Researcher: The target is an RNA-binding protein from Thermoprotei: MCESKAILIKNNTEETLLNDVILLEKEGPKYVLYNIEGKKLVLSEEYTLVKIDFLKHTIFFAGHVK

The starting minibinder is: GEESGAEAVVFRSGGNAFQFILTPSGKMVVKFISDAEYDELADKVSDEIIDKMRDKILEMLPFEEDEVDEMVEEVRARKRAQ

In silico complex, binder last:
């Protein structure tokens, strides 16, 4: 079973954006996540993908890009 | 997929398997796949597409060069063993 949790890192805290993510799309600065239940989450364009951590099964986003 | 002209590779890292798909419009899709799906698809990916996708992954996604190169070598080693 290979699903991940998408987390937003903000002000030294973590917010869960979506559980059980199985698919990530990137088109330009825009990210879209889909989870195993078919839920689609379109992320704000200010969010950037920071890391896909295979060991933690976690996809990290940041809310403010440099 | 249904996207004609899309290019795809399958890679493994950290005990997980992934399919990376680049559409003609420039959209990158990362799909988490099972080991069985990886085993089914890995032998079908050309070395040319692997090289192209390696470069696109490093350009578009926050992977380190050595992480991607390890994924590339793993699938190439598997193909050689077939």
């Amino acid at each position: 079973m290979c699903e991940s949790k998408a987390i937003l890192i903000k002000n030294n805290t973590e917010e869960t954006l979506l559980n059980d993510v199985i698919l990530l799309e990137k088109e330009g600065p825009k990210y879209v996540l889909y989870n195993i239940e078919g839920k689609k989450l379109v992320l704000s364009e200010e969010y950037t993908l920071v890391k896909i951590d295979f060991l933690k099964h976690t996809i990290f986003f940041a809310g403010h890009v440099k | 997929g249904e996207e004609s002209g899309a290019e795809a590779v399958v890679f493994r890292s950290g005990g997980n398997a992934f399919q990376f798909i680049l559409t003609p419009s420039g959209k990158m899709v990362v799909k988490f796949i099972s080991d069985a799906e990886y085993d089914e698809l890995a032998d079908k990916v050309s070395d040319e597409i692997i090289d192209k996708m390696r470069d696109k992954i490093l350009e578009m996604l926050p992977f380190e060069e050595d992480e991607v190169d390890e994924m590339v070598e793993e699938v190439r080693a598997r193909k050689r063993a077939q």

Modeller: All structures and binding outcomes here are computer predictions, not measurements.

Researcher: On the binder's second strand, F18 rests against target F54. Is the F18M variant predicted to outperform the starting sequence at binding?

Modeller: Yes, it outperforms and becomes the parent sequence. M18 still meets F54, while binder N16 gains contact with F54 and binder F32 with target V21 and I52. Flexible methionine may let its neighbours settle closer than a rigid ring does.

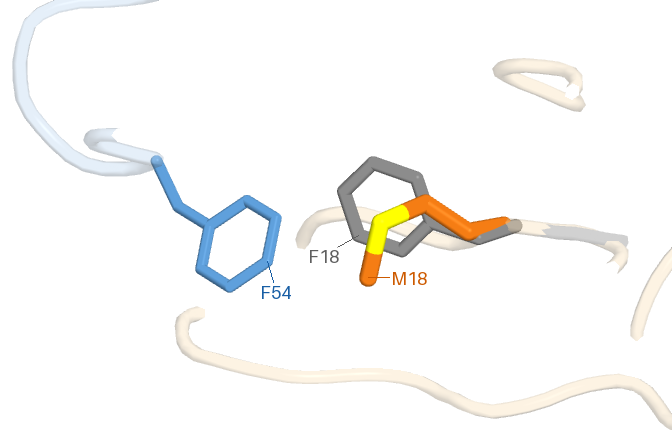
F18M beside target F54, with the old side chain gray, the new one orange and target residues blue. Throughout, dashed lines are the polar contacts of just the one model drawn; only those that persist from model to model count as bonds in the text.

Researcher: Binder F32, on the third strand, touches target C2, S4, V21, I22, I52 and I59, and shares a backbone hydrogen bond with I22. Indicate whether F32P raises, lowers or preserves predicted binding.

Modeller: It lowers it sharply. Proline touches only C2 and I22, and the hydrogen bond disappears. Lacking both a backbone NH and an aromatic ring, it probably spoils strand pairing and packing together.

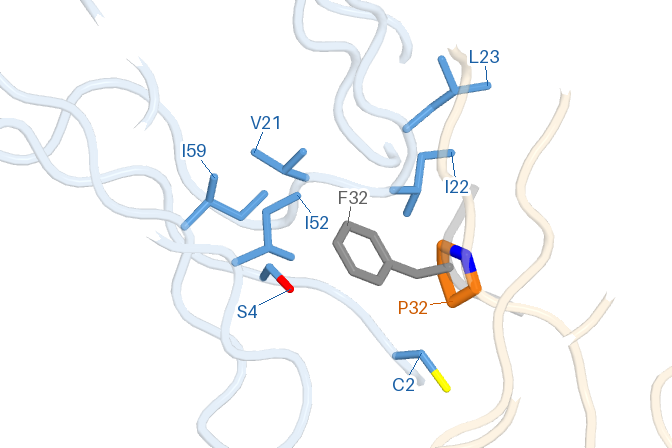
F32P among target C2, S4, V21, I22, I52 and I59.

Researcher: Binder E3, in a loop, has no lasting target contact, and M60, on the second helix, grazes target K26. Should I expect E3Y with M60L to leave binding intact, or change it?

Modeller: Expect a change for the better, so both mutations join the parent sequence. Y3 hydrogen-bonds to target E25, while L60 still only grazes K26. Binder S25 gains a hydrogen bond to target E27 and binder K31 meets target L23, though F32 loses V21. Replacing an acid near E25 with a donor could help, but neither mutation is assessed alone.

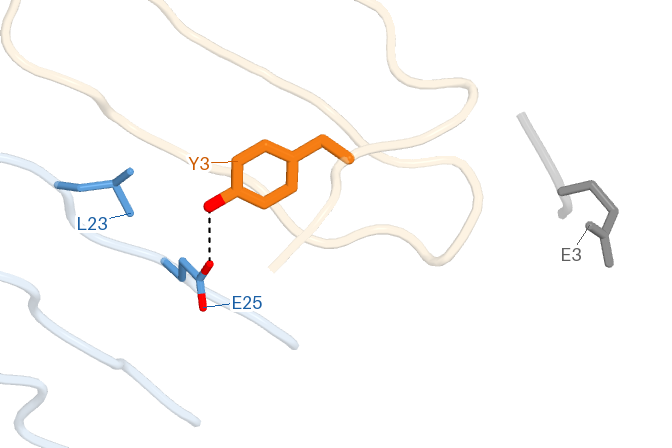
E3Y near target L23 and E25, with the old binder laid onto the new pose.

Researcher: Binder N16, on the second strand, lies against target F54 and hydrogen-bonds to its backbone and to target H57. Does N16G outperform the parent sequence in predicted binding?

Modeller: No, it underperforms. Glycine only brushes F54 and makes neither bond. Binder K27 also loses its salt bridge to target E25, and binder V30 its side-chain contact with target L24. The asparagine amide probably anchors this side of the interface.

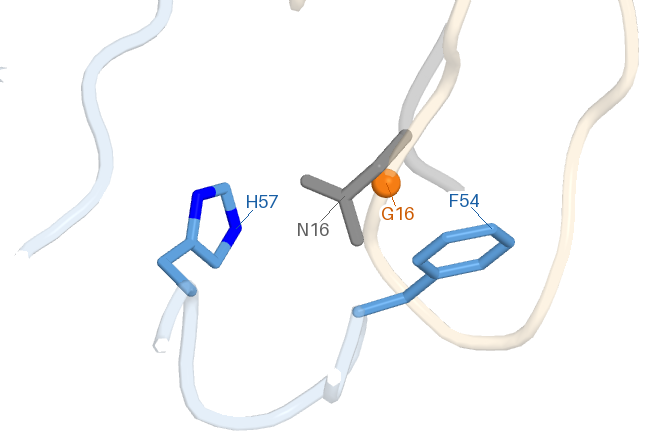
N16G beside target F54 and H57.

Researcher: On the third strand, binder K27 lies against target E25 and E27, forming a salt bridge with E25, and binder V29 touches target L23 and E25. Does K27Y with V29A raise, lower or preserve modelled binding?

Modeller: It lowers it greatly, and the binder cannot be placed with confidence. Losing a positive charge beside the acids could hurt, as could shrinking a hydrophobic side chain, but their effects cannot be separated.

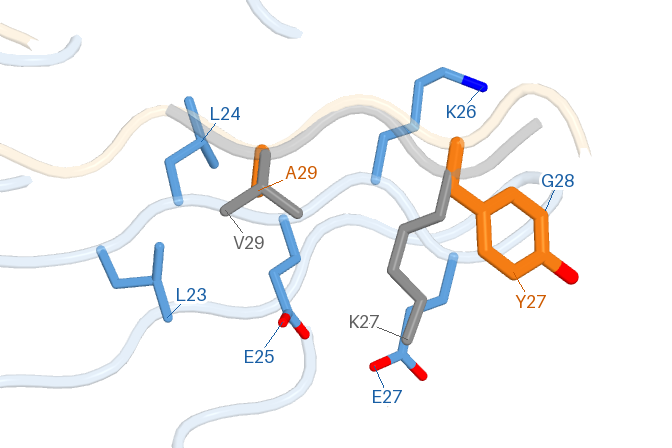
K27Y and V29A opposite target L23 through G28.

Researcher: Binder S13, on the first strand, touches target F54. Should I expect S13R to leave binding intact, or change it?

Modeller: Expect it to stay about intact, and the parent sequence stands. Arginine also touches F54 and finds no new partner, so its extra length and charge apparently go unused.

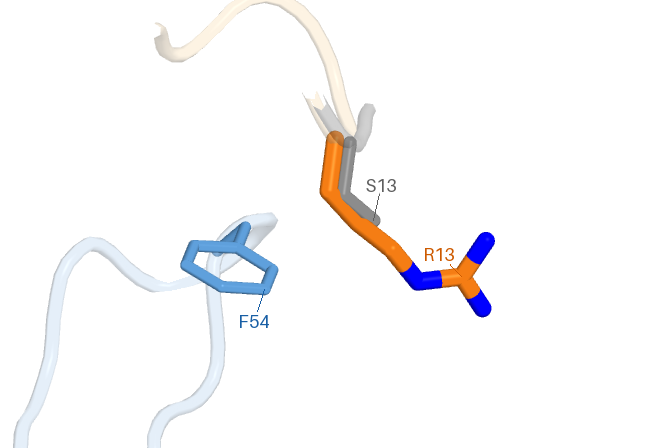
S13R beside target F54.

Researcher: In the current parent sequence, binder F32 contacts target C2, S4, I22, I52 and I59, with the backbone bond to I22. Is F32P predicted to outperform in this background?

Modeller: No, it underperforms. Proline touches C2 and F54 but loses the I22 bond. Binder V30 gains target I52 and F54, while binder S13 and F63 lose F54. That rearrangement seemingly cannot make up for the missing ring and broken pairing.

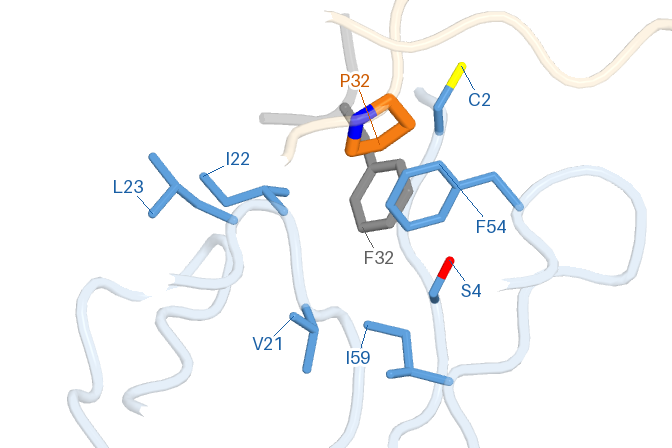
F32P near target C2, S4, I22, F54 and I59.

Researcher: Binder K27 lies along target E25 and E27, with its salt bridge to E25. Indicate whether K27R raises, lowers or preserves predicted binding.

Modeller: It lowers it sharply. Arginine touches the same acids, but the bridge moves to E27. The hydrogen bonds from binder Y3 to E25 and binder S25 to E27 vanish, as does binder K31's contact with target L23. Positive charge alone seems insufficient, and the broader guanidinium group may disturb this polar network.

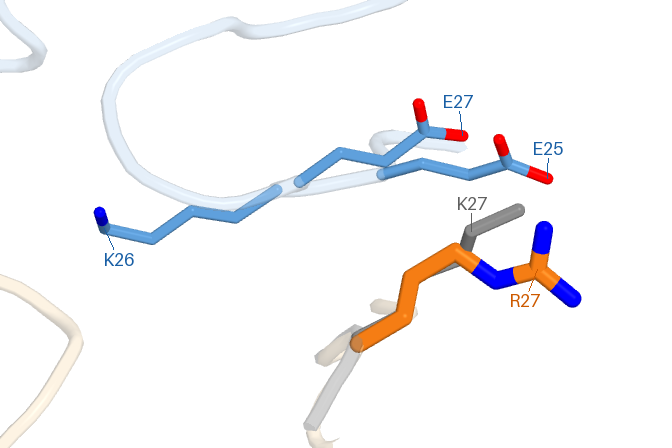
K27R beside target E25, K26 and E27.

Researcher: Binder V29 sits against target L23 and E25. Should I expect V29Y to leave binding intact, or change it?

Modeller: Expect a large change for the worse, with no reliable bound arrangement. Tyrosine may be too bulky here. Since the variant containing V29A also fares badly, valine's size and preference for strands may both matter, although that variant also changes K27.

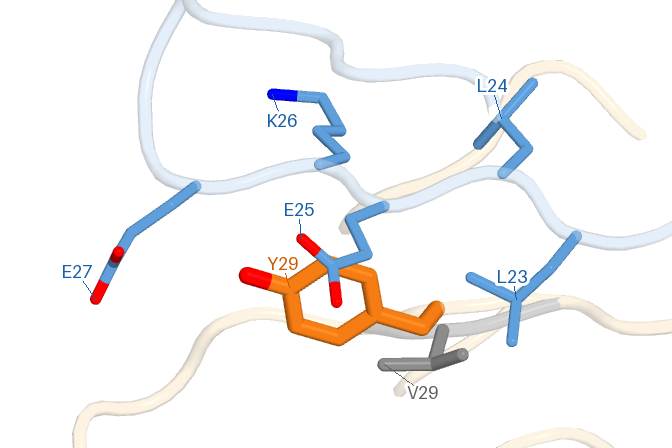
V29Y opposite target L23 through E27, with the variant laid onto the earlier design's pose.

Researcher: Binder M28, on the third strand, pairs with target K26 through a backbone hydrogen bond. Does M28K outperform the parent sequence in predicted binding?

Modeller: No, it underperforms badly. The backbone bond survives, binder P62 gains target K51 and I52, and binder F32 loses target S4. Those shifts hardly explain so large a drop. A positive charge near K26 may be unwelcome, or methionine may support the binder's own fold.

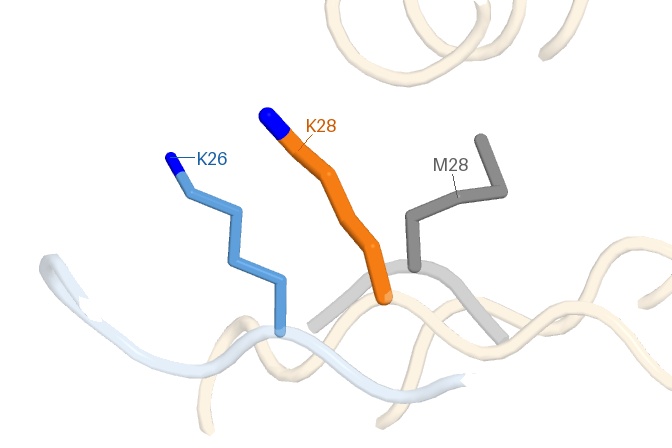
M28K beside target K26.

Researcher: Binder L60 makes only glancing contact with target K26. Does L60E raise, lower or preserve modelled binding?

Modeller: It roughly preserves it, and the parent sequence keeps leucine. Glutamate forms a salt bridge with K26, but the cost of shedding water from the charges may cancel the benefit.

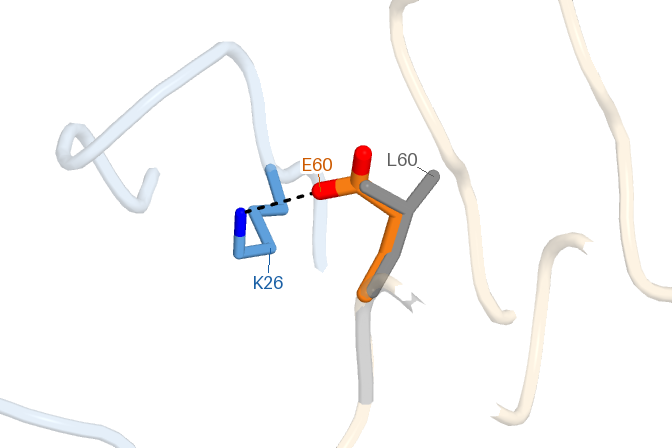
L60E beside target K26.

Researcher: Binder V30, on the third strand, leans on target L24 and shares a backbone hydrogen bond with it. Should I expect V30T to leave binding intact, or change it?

Modeller: Expect a change for the worse. The backbone bond holds, but side-chain contact with L24 goes. Binder K31 also loses target L23, while binder P62 gains target K51. Threonine has valine's shape, so its hydroxyl probably suits these hydrophobic surroundings poorly.

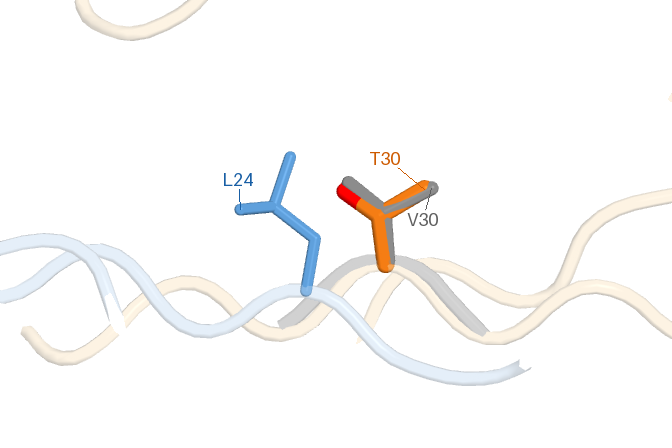
V30T beside target L24.

Researcher: Binder F32 bonds to the backbone of target I22 and nestles among C2, S4, I22, I52 and I59. Is F32Y predicted to outperform the parent sequence?

Modeller: Yes, it outperforms and becomes the new parent sequence. Tyrosine keeps the backbone bond, touches target C2, E3, I22 and F54, and hydrogen-bonds to S4. Binder F20 gains target F54, binder N16 shifts its packing from F54 to H57, and binder V30 loses side-chain contact with L24. Binder E2 also nears the like-charged target E25. The gain plausibly comes from adding a polar bond while keeping an aromatic ring.

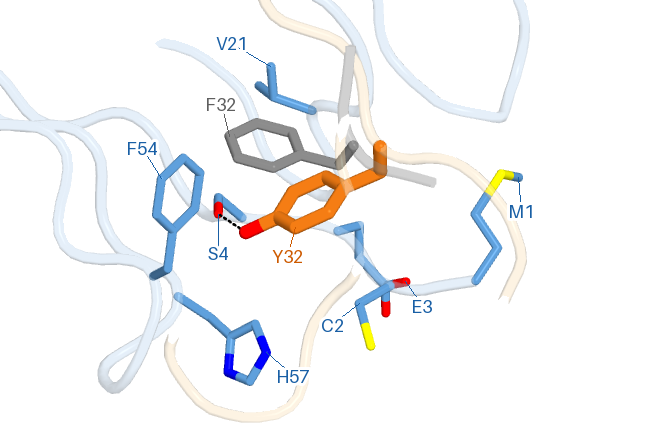
F32Y near target C2, E3, S4, V21 and F54.

Researcher: Binder K31, on the third strand, lies against target L23. Indicate whether K31W raises, lowers or preserves predicted binding.

Modeller: It lowers it. Tryptophan still touches L23, but binder Y3 loses its bond to target E25, and binder V30 trades target F54 for L24. The bulky ring may nudge the strand out of place.

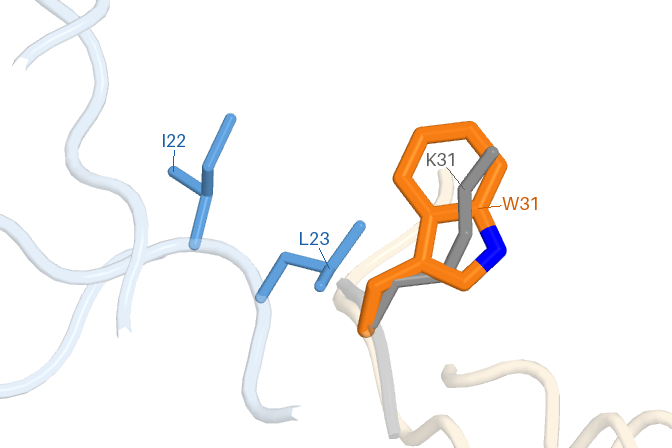
K31W beside target I22 and L23.

Researcher: Binder N16 touches target C2 and H57 and hydrogen-bonds to H57 and the F54 backbone. Binder Y32 touches target C2, E3, I22 and F54, bonding to S4 and the I22 backbone. Should I expect N16G with Y32P to leave binding intact, or change it?

Modeller: Expect a change for the worse. G16 merely skims F54 and L55, while P32 touches C2, E3, I22 and H57. All those hydrogen bonds are lost, and a new one from the backbone of binder A17 to H57 apparently cannot compensate. Both mutations may contribute, since glycine at 16 and proline at 32 each fare poorly in earlier backgrounds.

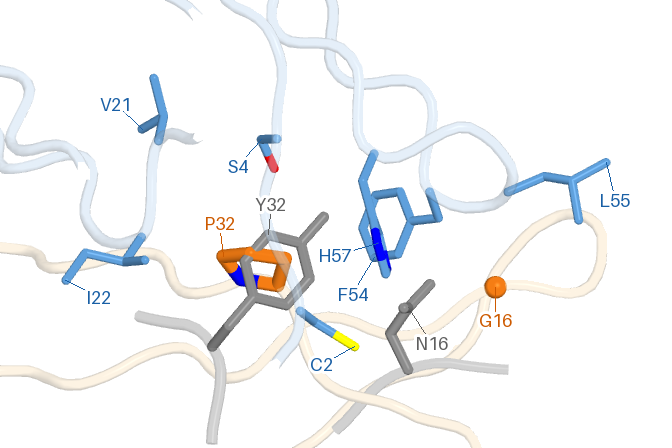
N16G and Y32P near target C2, S4, I22, F54, L55 and H57.

Researcher: Binder L61, in a loop, lightly touches target K26 and L49. Does L61D outperform the parent sequence in predicted binding?

Modeller: No, it underperforms by a wide margin. Aspartate holds no persistent target contact, binder P62 loses target V50, and binder F20 loses target F54. Leucine may act mainly within the binder, holding the loop that presents P62 and F63.

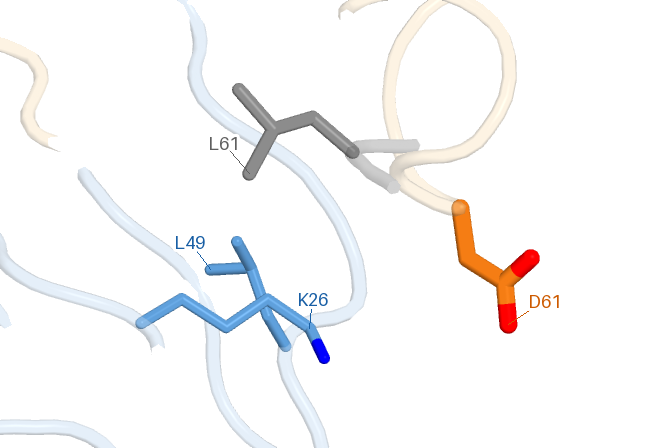
L61D near target K26 and L49.

Researcher: Binder S13 rests against target F54. Does S13P raise, lower or preserve modelled binding?

Modeller: It roughly preserves it, so serine stays. Proline still touches F54, although binder F20 and V30 lose that residue and binder N16 loses target C2. With arginine also tolerated, the position seems undemanding.

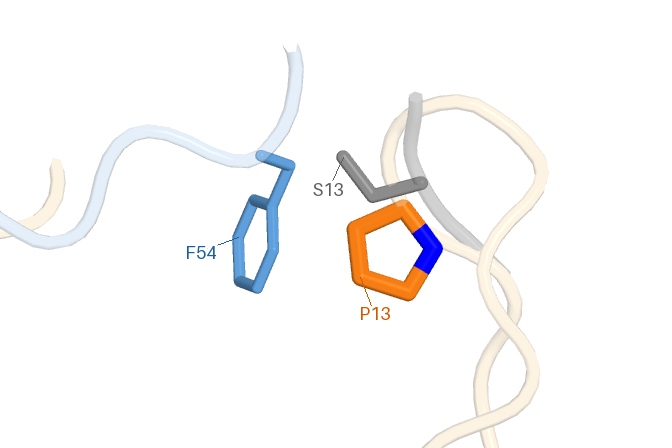
S13P beside target F54.

Researcher: Binder M28 has its backbone bond to target K26, and binder S34, in a loop, just reaches target M1. Should I expect M28W with S34M to leave binding intact, or change it?

Modeller: Expect a change for the worse. W28 keeps the bond and presses against target L24, K26 and Y31, while M34 settles onto M1. However, binder Y3 loses its bond to target E25, and binder N16 loses target H57. Added bulk may displace these polar anchors, though neither mutation can be singled out.

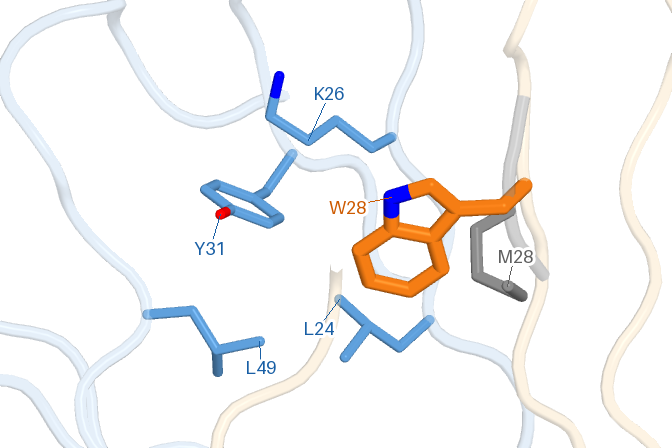
M28W near target L24, K26, Y31 and L49.

Researcher: Which design is best overall?

Modeller: The one carrying E3Y, F18M, F32Y and M60L. It has a confidently modelled interface and is predicted to bind far better than the start: GEYSGAEAVVFRSGGNAMQFILTPSGKMVVKYISDAEYDELADKVSDEIIDKMRDKILELLPFEEDEVDEMVEEVRARKRAQ

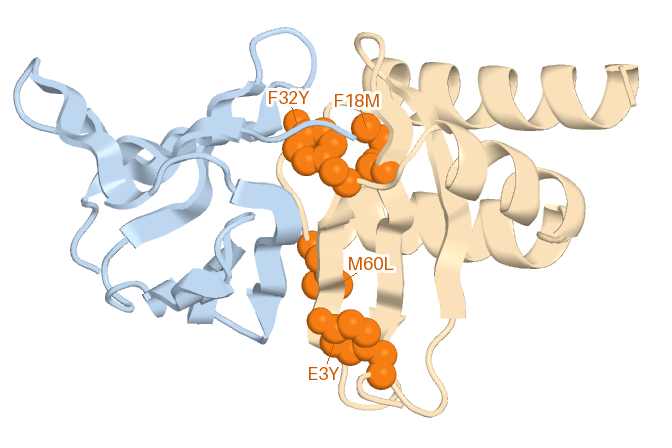
The whole final complex, with the target pale blue, the binder pale orange and side chains that differ from the start as orange spheres.

Researcher: What does this target want from a binder?

Modeller: The predictions favor a strand that pairs with the target's backbone at K26, L24 and I22, through binder positions 28, 30 and 32. Along it, they prefer lysine at 27 beside the target's acids, methionine at 28, compact hydrophobic valines at 29 and 30, lysine over tryptophan at 31, and tyrosine at 32 to reach target S4.

Around target F54, they favor binder M18 among hydrophobic neighbours such as F20 and F63, with N16 bonding to the F54 backbone and H57. Binder L61 appears to support the loop meeting target L49 through I52. Binder Y3 supplies a hydrogen bond to target E25, though its benefit is seen only alongside M60L. Positions 13 and 60 tolerate the alternatives tried.

The predictions argue against proline at 32, glycine at 16, arginine at 27, lysine at 28, aspartate at 61, a hydroxyl at 30 and large rings at 29 or 31. Extra contacts seem to bring little when they cost the strand pairing or the polar bonds around it.